An arginine projecting from a strand, ringed by aspartates of the starting nanobody (VHH), was the most distinctive residue of this site on alpha-galactosidase from Strongyloidea.

The target sequence, possibly a single domain of the protein: MSNDLRVIAPEFRRILLNRDVIAIDQDPLGRMGRLMAYMSGISIYVKSITPVYAYDTSFAIAMLNRRNRTNAVQLRLRNLGLTNGRGYLLKNLWSNTPVITVYPSHTLRLRVPATGASMYRAELIKPA

The starting nanobody: DVQLVESGGGLVQAGGSLRLSCAASGFTISTSDVYWGRQAPGKGREWVSDIDPDTGRKYYASSVKGRFTISRDNAKNTLYLQMNNLKPEDTALYYCVKQSDDDVLQRLVWGQGTQVTVSS

Co-folded model of the target and the binder:
């Protein structure tokens, strides 16, 4: 990654300096994100992250909008690989919205800002 | 004004069957993200089954696949769960769950639940 990241547009600079995004990038599981879908000018990446329980991982979900208009997406979580029925704690990494519990059948509905990003952490719920 | 009213639970012996119903009001069940979930004693809640509102495909948790069948009656605005070959591990409070239409919060709305108890 270039040492000149500080000259990137301010919204992208904020993404690179976000502590939660840095923690996802540095997650000890060490897996790479994968492009899982492309729709309406938005690339959707999913990365396996910790915690892990019984071979099932937690996930990070990133949506990057390269177009110059805000666009909506709808994403069924099971289609992104989130298949554990115990569920996930879903946190929006850029907002103060409450953490919500989601399941494989959940449809994530959101708008991704023009030339911007949305990111979520989906932490697999610990077994009882 | 969204309501989910579950019924059909009860006490049944292992190997038996029950059919659960979820009567929905305040929204159209066939075009909504509505699921069956459950919570066993001392355990967290879990997803059990749903029908994809866009494709009509049915999905099941691995623990119930082959034994449970989800269906719906659109004219009655009602979701069903046929449970066959019940096991003591299926003992739980069973819920209908609707995903909220709120794009920002996307919260879940839970019914009151119907108790299923499977004796050995």
């Amino acid at each position: 990654m270039s040492n000149d990241l500080r000259v990137i547009a301010p919204e992208f600079r904020r993404i690179l300096l976000n502590r939660d995004v840095i923690a996802i990038d540095q997650d000890p599981l060490g897996r790479m994100g994968r492009l899982m879908a492309y729709m309406s000018g938005i690339s959707i990446y999913v990365k396996s992250i910790t915690p892990v329980y019984a071979y099932d991982t937690s996930f990070a979900i990133a949506m990057l909008n390269r177009r110059n208009r805000t666009n909506a997406v709808q994403l069924r979580l099971r289609n992104l690989g989130l298949t554990n029925g115990r569920g996930y704690l879903l946190k929006n990494l850029w907002s103060n919205t409450p953490v919500i519990t989601v399941y494989p059948s959940h449809t994530l509905r959101l708008r991704v800002p023009a030339t911007g990003a949305s990111m979520y952490r989906a932490e697999l719920i610990k077994p009882a | 004004d969204v309501q989910l009213v579950e019924s059909g639970g009860g006490l049944v012996q292992a190997g038996g069957s029950l059919r659960l119903s979820c009567a929905a009001s305040g929204f159209t069940i066939s075009t909504s993200d509505v699921y069956w979930g459950r919570q066993a004693p001392g355990k967290g809640r879990e997803w059990v089954s749903d029908i994809d509102p866009d494709t009509g495909r049915k999905y099941y948790a691995s623990s119930v696949k082959g034994r449970f069948t989800i269906s719906r009656d659109n004219a009655k605005n009602t979701l069903y769960l046929q449970m066959n070959n019940l096991k003591p591990e299926d003992t739980a409070l069973y819920y209908c769950v609707k995903q909220s239409d709120d794009d920002v919060l996307q919260r879940l709305v839970w019914g009151q639940g119907t108790q299923v108890t499977v004796s050995s």

All structures were predicted, and each effect came from comparing computed interfaces, with nothing measured. Numbering runs sequentially along each chain and follows no antibody scheme.

That arginine was the target's Arg76, which formed salt bridges with the binder's Asp33 in CDR1 and Asp52 and Asp54 in CDR2. The binder's CDR3 met the target from Tyr103 to Arg109, while its framework Trp47 lay against target Gly85, Tyr103 and Pro104. Each candidate was built on the best design so far, called the reference, which at first was the starting nanobody.

When D50E/Y59N/S100D/Q106I was introduced, the predicted verdict for binding was severe impairment. In the binder's CDR2, Asp50 had formed a salt bridge with target Arg78, and Tyr59 had rested against the same arginine. In its CDR3, Ser100 had grazed target Arg109, while Gln106 had leaned on that residue and hydrogen-bonded to its backbone. The candidate could not be placed reliably on the target, and the loss could not be assigned to any one edit.

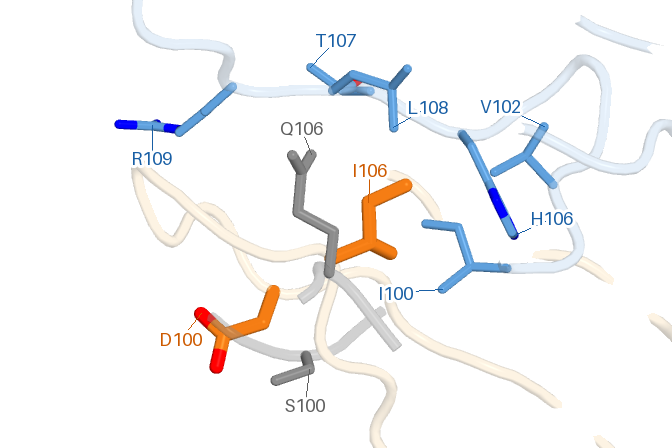
Q106I and S100D near target Ile100, His106, Thr107 and Arg109, with old side chains in gray, new ones in orange and target residues in blue. Only one of the repeated predictions is pictured each time, with dashes for its possible hydrogen bonds; the text goes by what most predictions agree on, which may be fewer bonds.

All told, the D33W candidate was predicted to bind the target far more weakly. The binder's Asp33 had paired with both Arg76 and Arg109 of the target and hydrogen-bonded to its Thr107. No trustworthy pose emerged with tryptophan, but a reasonable inference is that its large ring did not fit this polar junction.

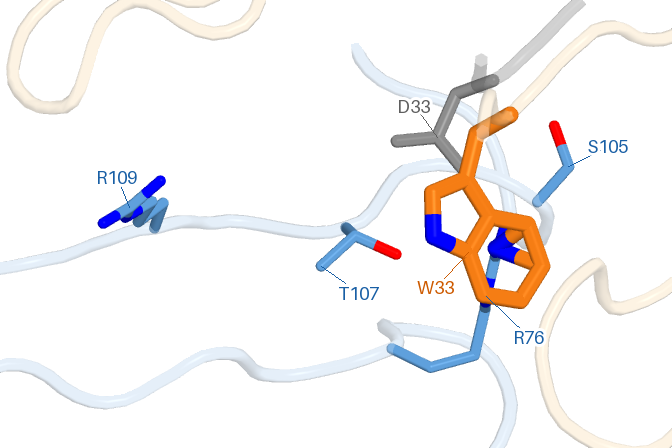
D33W among target Arg76, Ser105, Thr107 and Arg109.

The D50E candidate was modelled as a worse binder of the target than the reference. The binder's Asp50 had sat against target Ser105 while pairing with target Arg78. Glutamate kept the charge and added a methylene, so length probably mattered here, although the new complex was too uncertain to show how.

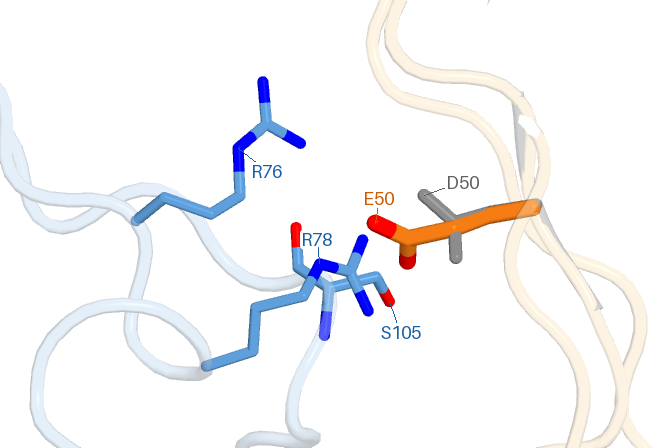
D50E, with the candidate laid onto the earlier design's pose, beside target Arg76, Arg78 and Ser105.

Relative to the reference, L105V made the nanobody a poorer predicted binder. Leu105 in CDR3 had only brushed the target's Ile100, and the shorter, beta-branched valine left the candidate without a dependable pose. So faint a contact did not explain the loss.

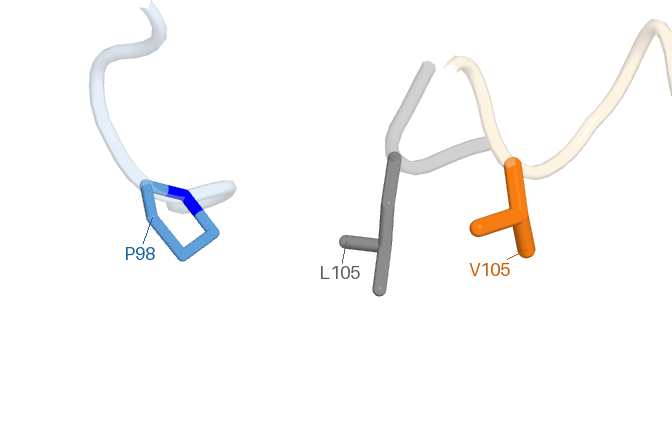
L105V with target Pro98.

With Y35N/D52Y/L105F/Q106S in place, binding was expected to suffer greatly. The edits replaced the binder's Tyr35, which had lain against target Ser105, and removed the charge that Asp52 had offered target Arg76. They also enlarged the residue near target Ile100 and shortened the one bonded to the backbone of target Arg109. No reliable arrangement was found, and the separate effects remained unknown.

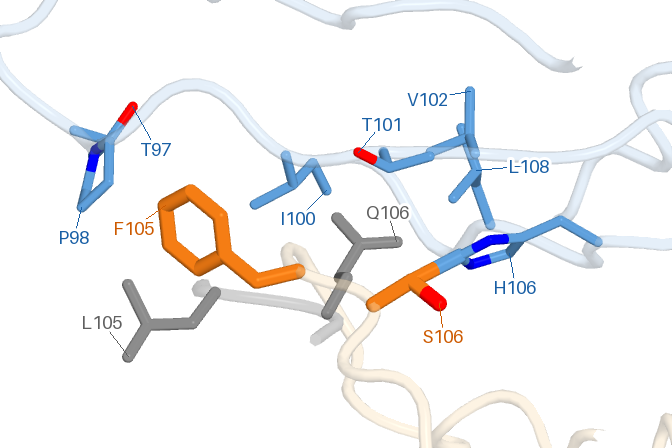
L105F and Q106S near target Pro98, Ile100, Val102, His106 and Leu108.

Overall, the Q99N candidate was computed to bind far more weakly. Gln99, near the start of the binder's CDR3, had nestled against target His106 and Thr107, hydrogen-bonding to the histidine and to the threonine's backbone. Asparagine carries the same amide on a shorter stem and may have fallen short of these partners, though there was no credible pose to confirm it.

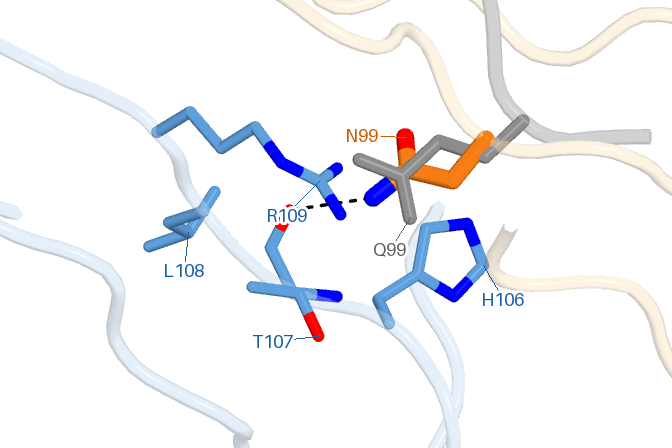
Q99N beside target His106, Thr107, Leu108 and Arg109.

Against this target, the D33N candidate was a better predicted binder than the reference. Binder position 33 gave up its salt bridges to target Arg76 and Arg109 and its hydrogen bond to target Thr107, and instead bonded to the backbone of target Ser105. Asparagine is about the size of aspartate but can donate a hydrogen bond, which may have suited this spot better than a charge. D33N was carried forward into the new reference.

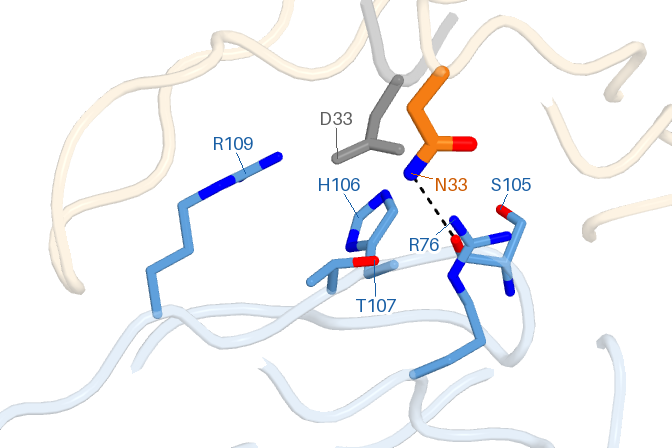
D33N among target Arg76, Ser105, His106, Thr107 and Arg109.

Compared with that reference, D101E gave an about equivalent predicted binder. Either acid at this CDR3 position merely skimmed the target's Arg109, so the extra length added no firm contact. The edit was not kept.

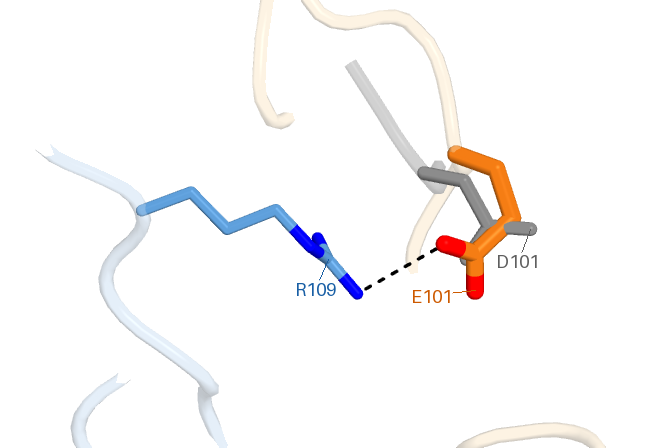
D101E next to target Arg109.

When Q99D was introduced, the computed verdict was impaired binding. The binder's Gln99 had rested on target His106 and hydrogen-bonded to the backbone of target Thr107, whereas aspartate hardly reached the target's Ser105 and His106. The nanobody shifted, bringing its Pro53 onto target Arg76 and its Gln106 onto target His106, without making up the loss. Together with Q99N, this suggested that the position needed glutamine's reach.

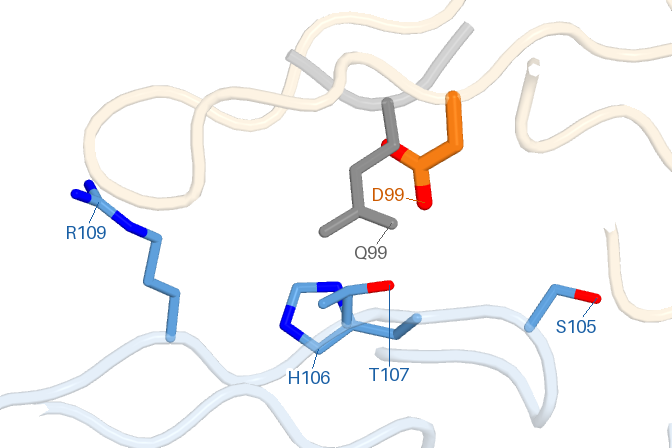
Q99D near target Ser105, His106, Thr107 and Arg109.

On balance, the D102E candidate was predicted to bind much as the reference did. Neither aspartate nor glutamate at this CDR3 position held a lasting contact with the target in these models, and the reference stayed as it was.

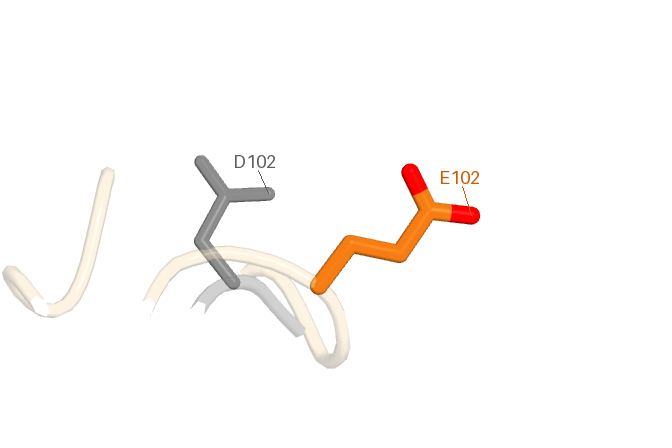
D102E, with no target residue close enough to be drawn.

The D52N candidate was a worse binder than the reference in the prediction. The binder's Asp52 had made a salt bridge with target Arg76, and the neutral amide kept only a glancing contact. New packing between binder Trp47 and target Ser105 did not compensate. The same substitution had helped at position 33, so the need for charge appeared specific to position 52.

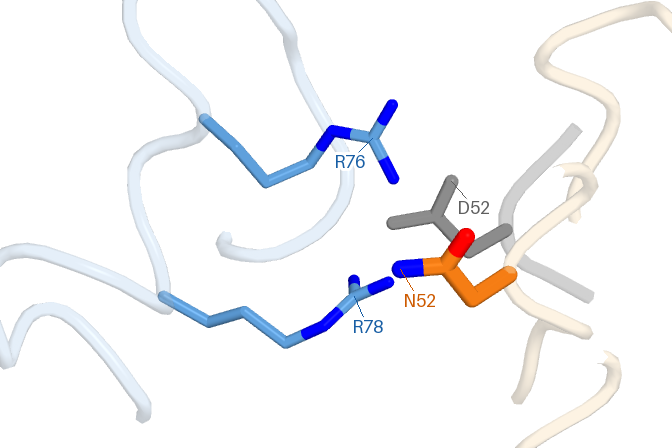
D52N facing target Arg76 and Arg78.

Relative to the reference, D52E made the nanobody a better predicted binder. Where aspartate had paired with target Arg76 alone, the binder's Glu52 lay against that arginine and formed salt bridges with both it and target Arg78. The longer side chain probably let a single carboxylate serve both. D52E joined D33N in the reference.

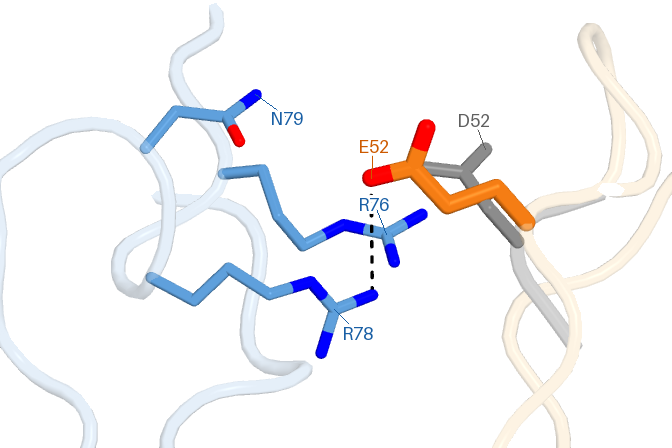
D52E beside target Arg76, Arg78 and Asn79.

With D54E introduced, the forecast for binding was essentially no change. The binder's Asp54 no longer had a stable partner in this reference, and glutamate only grazed target Arg76. The salt bridges of binder Glu52 disappeared, as did the contact of framework Lys43 with target Ala128. The contacts did not explain why these losses cost so little, and the edit was set aside.

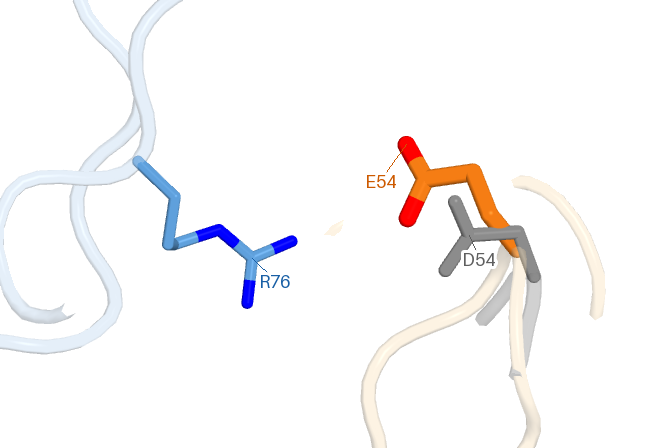
D54E near target Arg76.

All told, the K58T candidate was expected to bind about as strongly as the reference. This CDR2 position made no persistent contact with either side chain. The binder's Lys43 again left target Ala128, suggesting that this contact counted for little. The reference was unchanged.

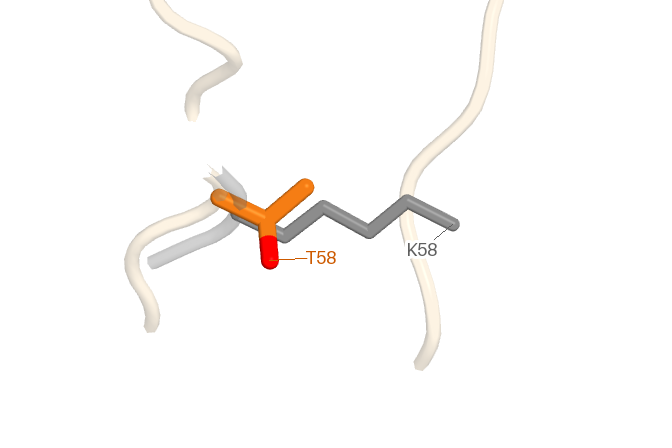
K58T, with no target residue near enough to appear.

The D102E candidate, now built on the reference containing Glu52, was modelled as about as good a binder as that reference. This time binder Glu102 hydrogen-bonded to target Gln74, lay against target Thr107 and paired backbone to backbone with target Arg109. The binder's Tyr35 also gained target His106, and its Trp47 gained target Ser105. However, contacts were lost between binder Gln99 and target Thr107, binder Ser100 and target Arg109, and binder Leu108 and target Tyr103. Gains and losses may have cancelled, and the candidate was not adopted.

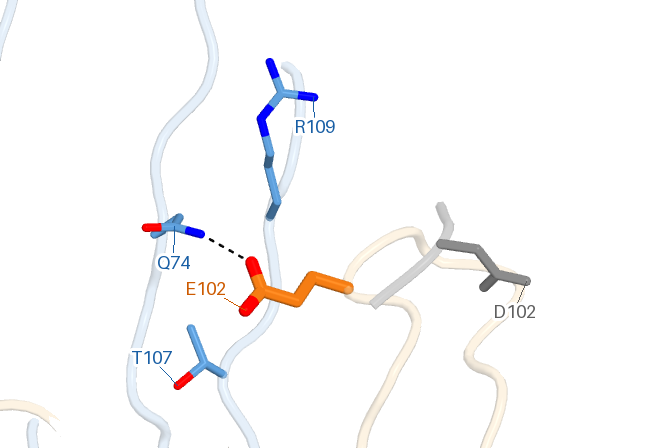
D102E, with the old binder laid onto the new pose, near target Gln74, Thr107 and Arg109.

Set against the reference, K58T/S100I/D102E/V104D produced a better predicted binder. The binder's Glu102 again engaged target Gln74, Thr107 and Arg109. Its Thr58, Ile100 and Asp104 had no lasting target contacts, and the backbone hydrogen bond from position 100 to target Arg109 was gone. Elsewhere, binder Asn33 gained a hydrogen bond to target Arg76, and binder Trp47 gained one to target Ser105. Binder Asp50 lost a salt bridge to target Arg76 and settled against target Arg78.

K58T and D102E had each been neutral alone, so the gain could have come from the other two edits or from the combination, perhaps through the shape of CDR3. All four were carried forward.

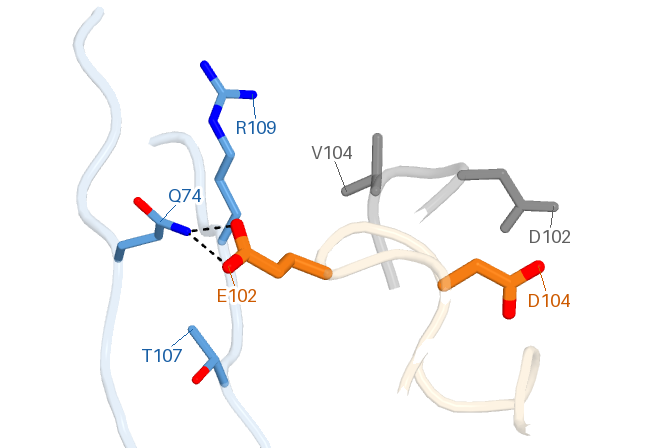
D102E and V104D, with the old binder laid onto the new pose, shown with target Gln74, Thr107 and Arg109.

Once Y35A was introduced, the predicted verdict was a large loss of binding. Tyr35 in the binder's CDR1 had covered target Ser105 and His106 and hydrogen-bonded to the histidine, while alanine scarcely reached the serine. The binder's Trp47 and Asp50 also lost their hydrogen bonds to that serine, implying that the ring had helped seat its neighbours. New salt bridges from binder Asp50 to target Arg76 and from binder Asp101 to target Arg109 did not rescue the candidate.

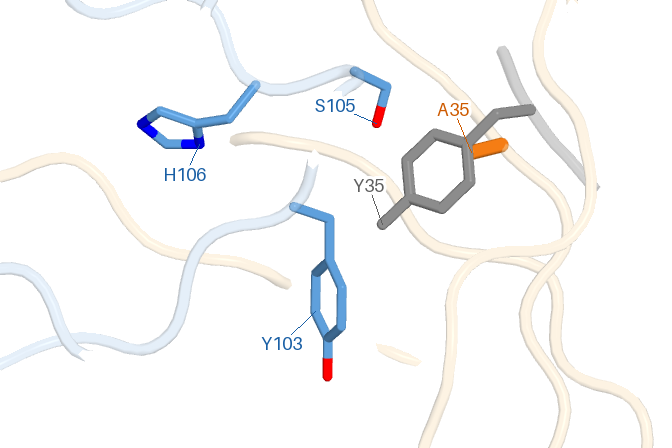
Y35A beside target Tyr103, Ser105 and His106.

Taken as a whole, the N33Q/Y59E/Q99Y/L105H candidate was computed to bind more weakly. Each new residue found a partner. Binder Gln33 bonded to the backbone of target Thr107 in place of target Arg76 and Ser105, and binder Glu59 traded packing on target Arg78 for salt bridges to it and Arg76. Binder Tyr99 lay on target Val102 and His106 without glutamine's backbone bond, while binder His105 met target Thr97 instead of the hydrophobic Ile100 and Leu108. The nanobody moved, however, taking its Trp47 off target Gly85 and its Tyr35 off target Ser105. That displacement may have outweighed the new contacts, but no single edit could be blamed, and none was kept.

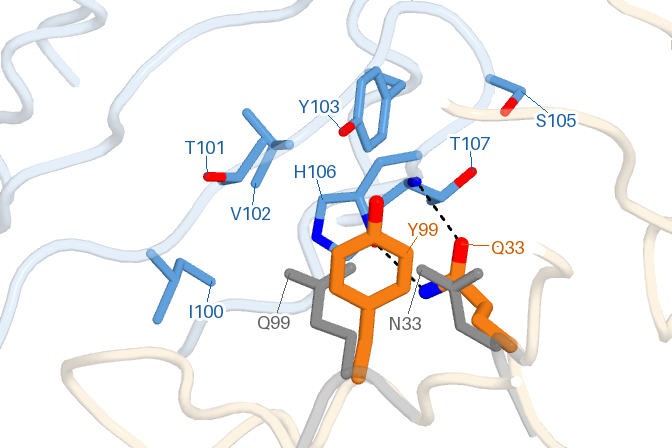
N33Q and Q99Y, with the old binder laid onto the new pose, near target Val102, Tyr103, Ser105, His106 and Thr107.

The best design overall carried D33N/D52E/K58T/S100I/D102E/V104D. It was predicted to bind far better than the starting nanobody, with moderate confidence in its modelled interface.

Its sequence: DVQLVESGGGLVQAGGSLRLSCAASGFTISTSNVYWGRQAPGKGREWVSDIEPDTGRTYYASSVKGRFTISRDNAKNTLYLQMNNLKPEDTALYYCVKQIDEDDLQRLVWGQGTQVTVSS

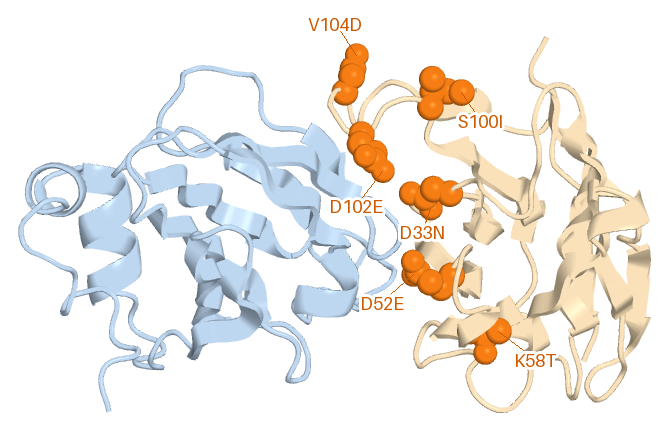
The whole final complex, with the target in pale blue, the binder in pale orange and the side chains that differ from the start as orange spheres.

The predictions favored acids of particular lengths opposite the target's Arg76 and Arg78: aspartate at binder position 50 and glutamate at 52, with Tyr59 alongside. At binder position 33 they preferred a small neutral amide. Along the target's Ser105, His106 and Thr107, they favored tyrosine at binder position 35 and glutamine at 99. Leucine did better than valine at binder position 105 and ended up against target Ile100 and Leu108. The best design also set its Trp47 on target Gly85, Tyr103 and Pro104, its Asp103 on target Arg109 and its Glu102 on target Gln74, although the first two were never edited and the third was neutral alone.

The binder edits that the predictions disfavored were a bulky ring at 33, cutting back the ring at 35, lengthening the acid at 50, neutralizing 52, and shortening 99 or 105. Longer acids at 54 and 101 brought no expected benefit. Despite the site's arginines, new salt bridges did not reliably improve predicted binding, and the candidates that gained them while loosening their hold on the target's Ser105 loop fared worse.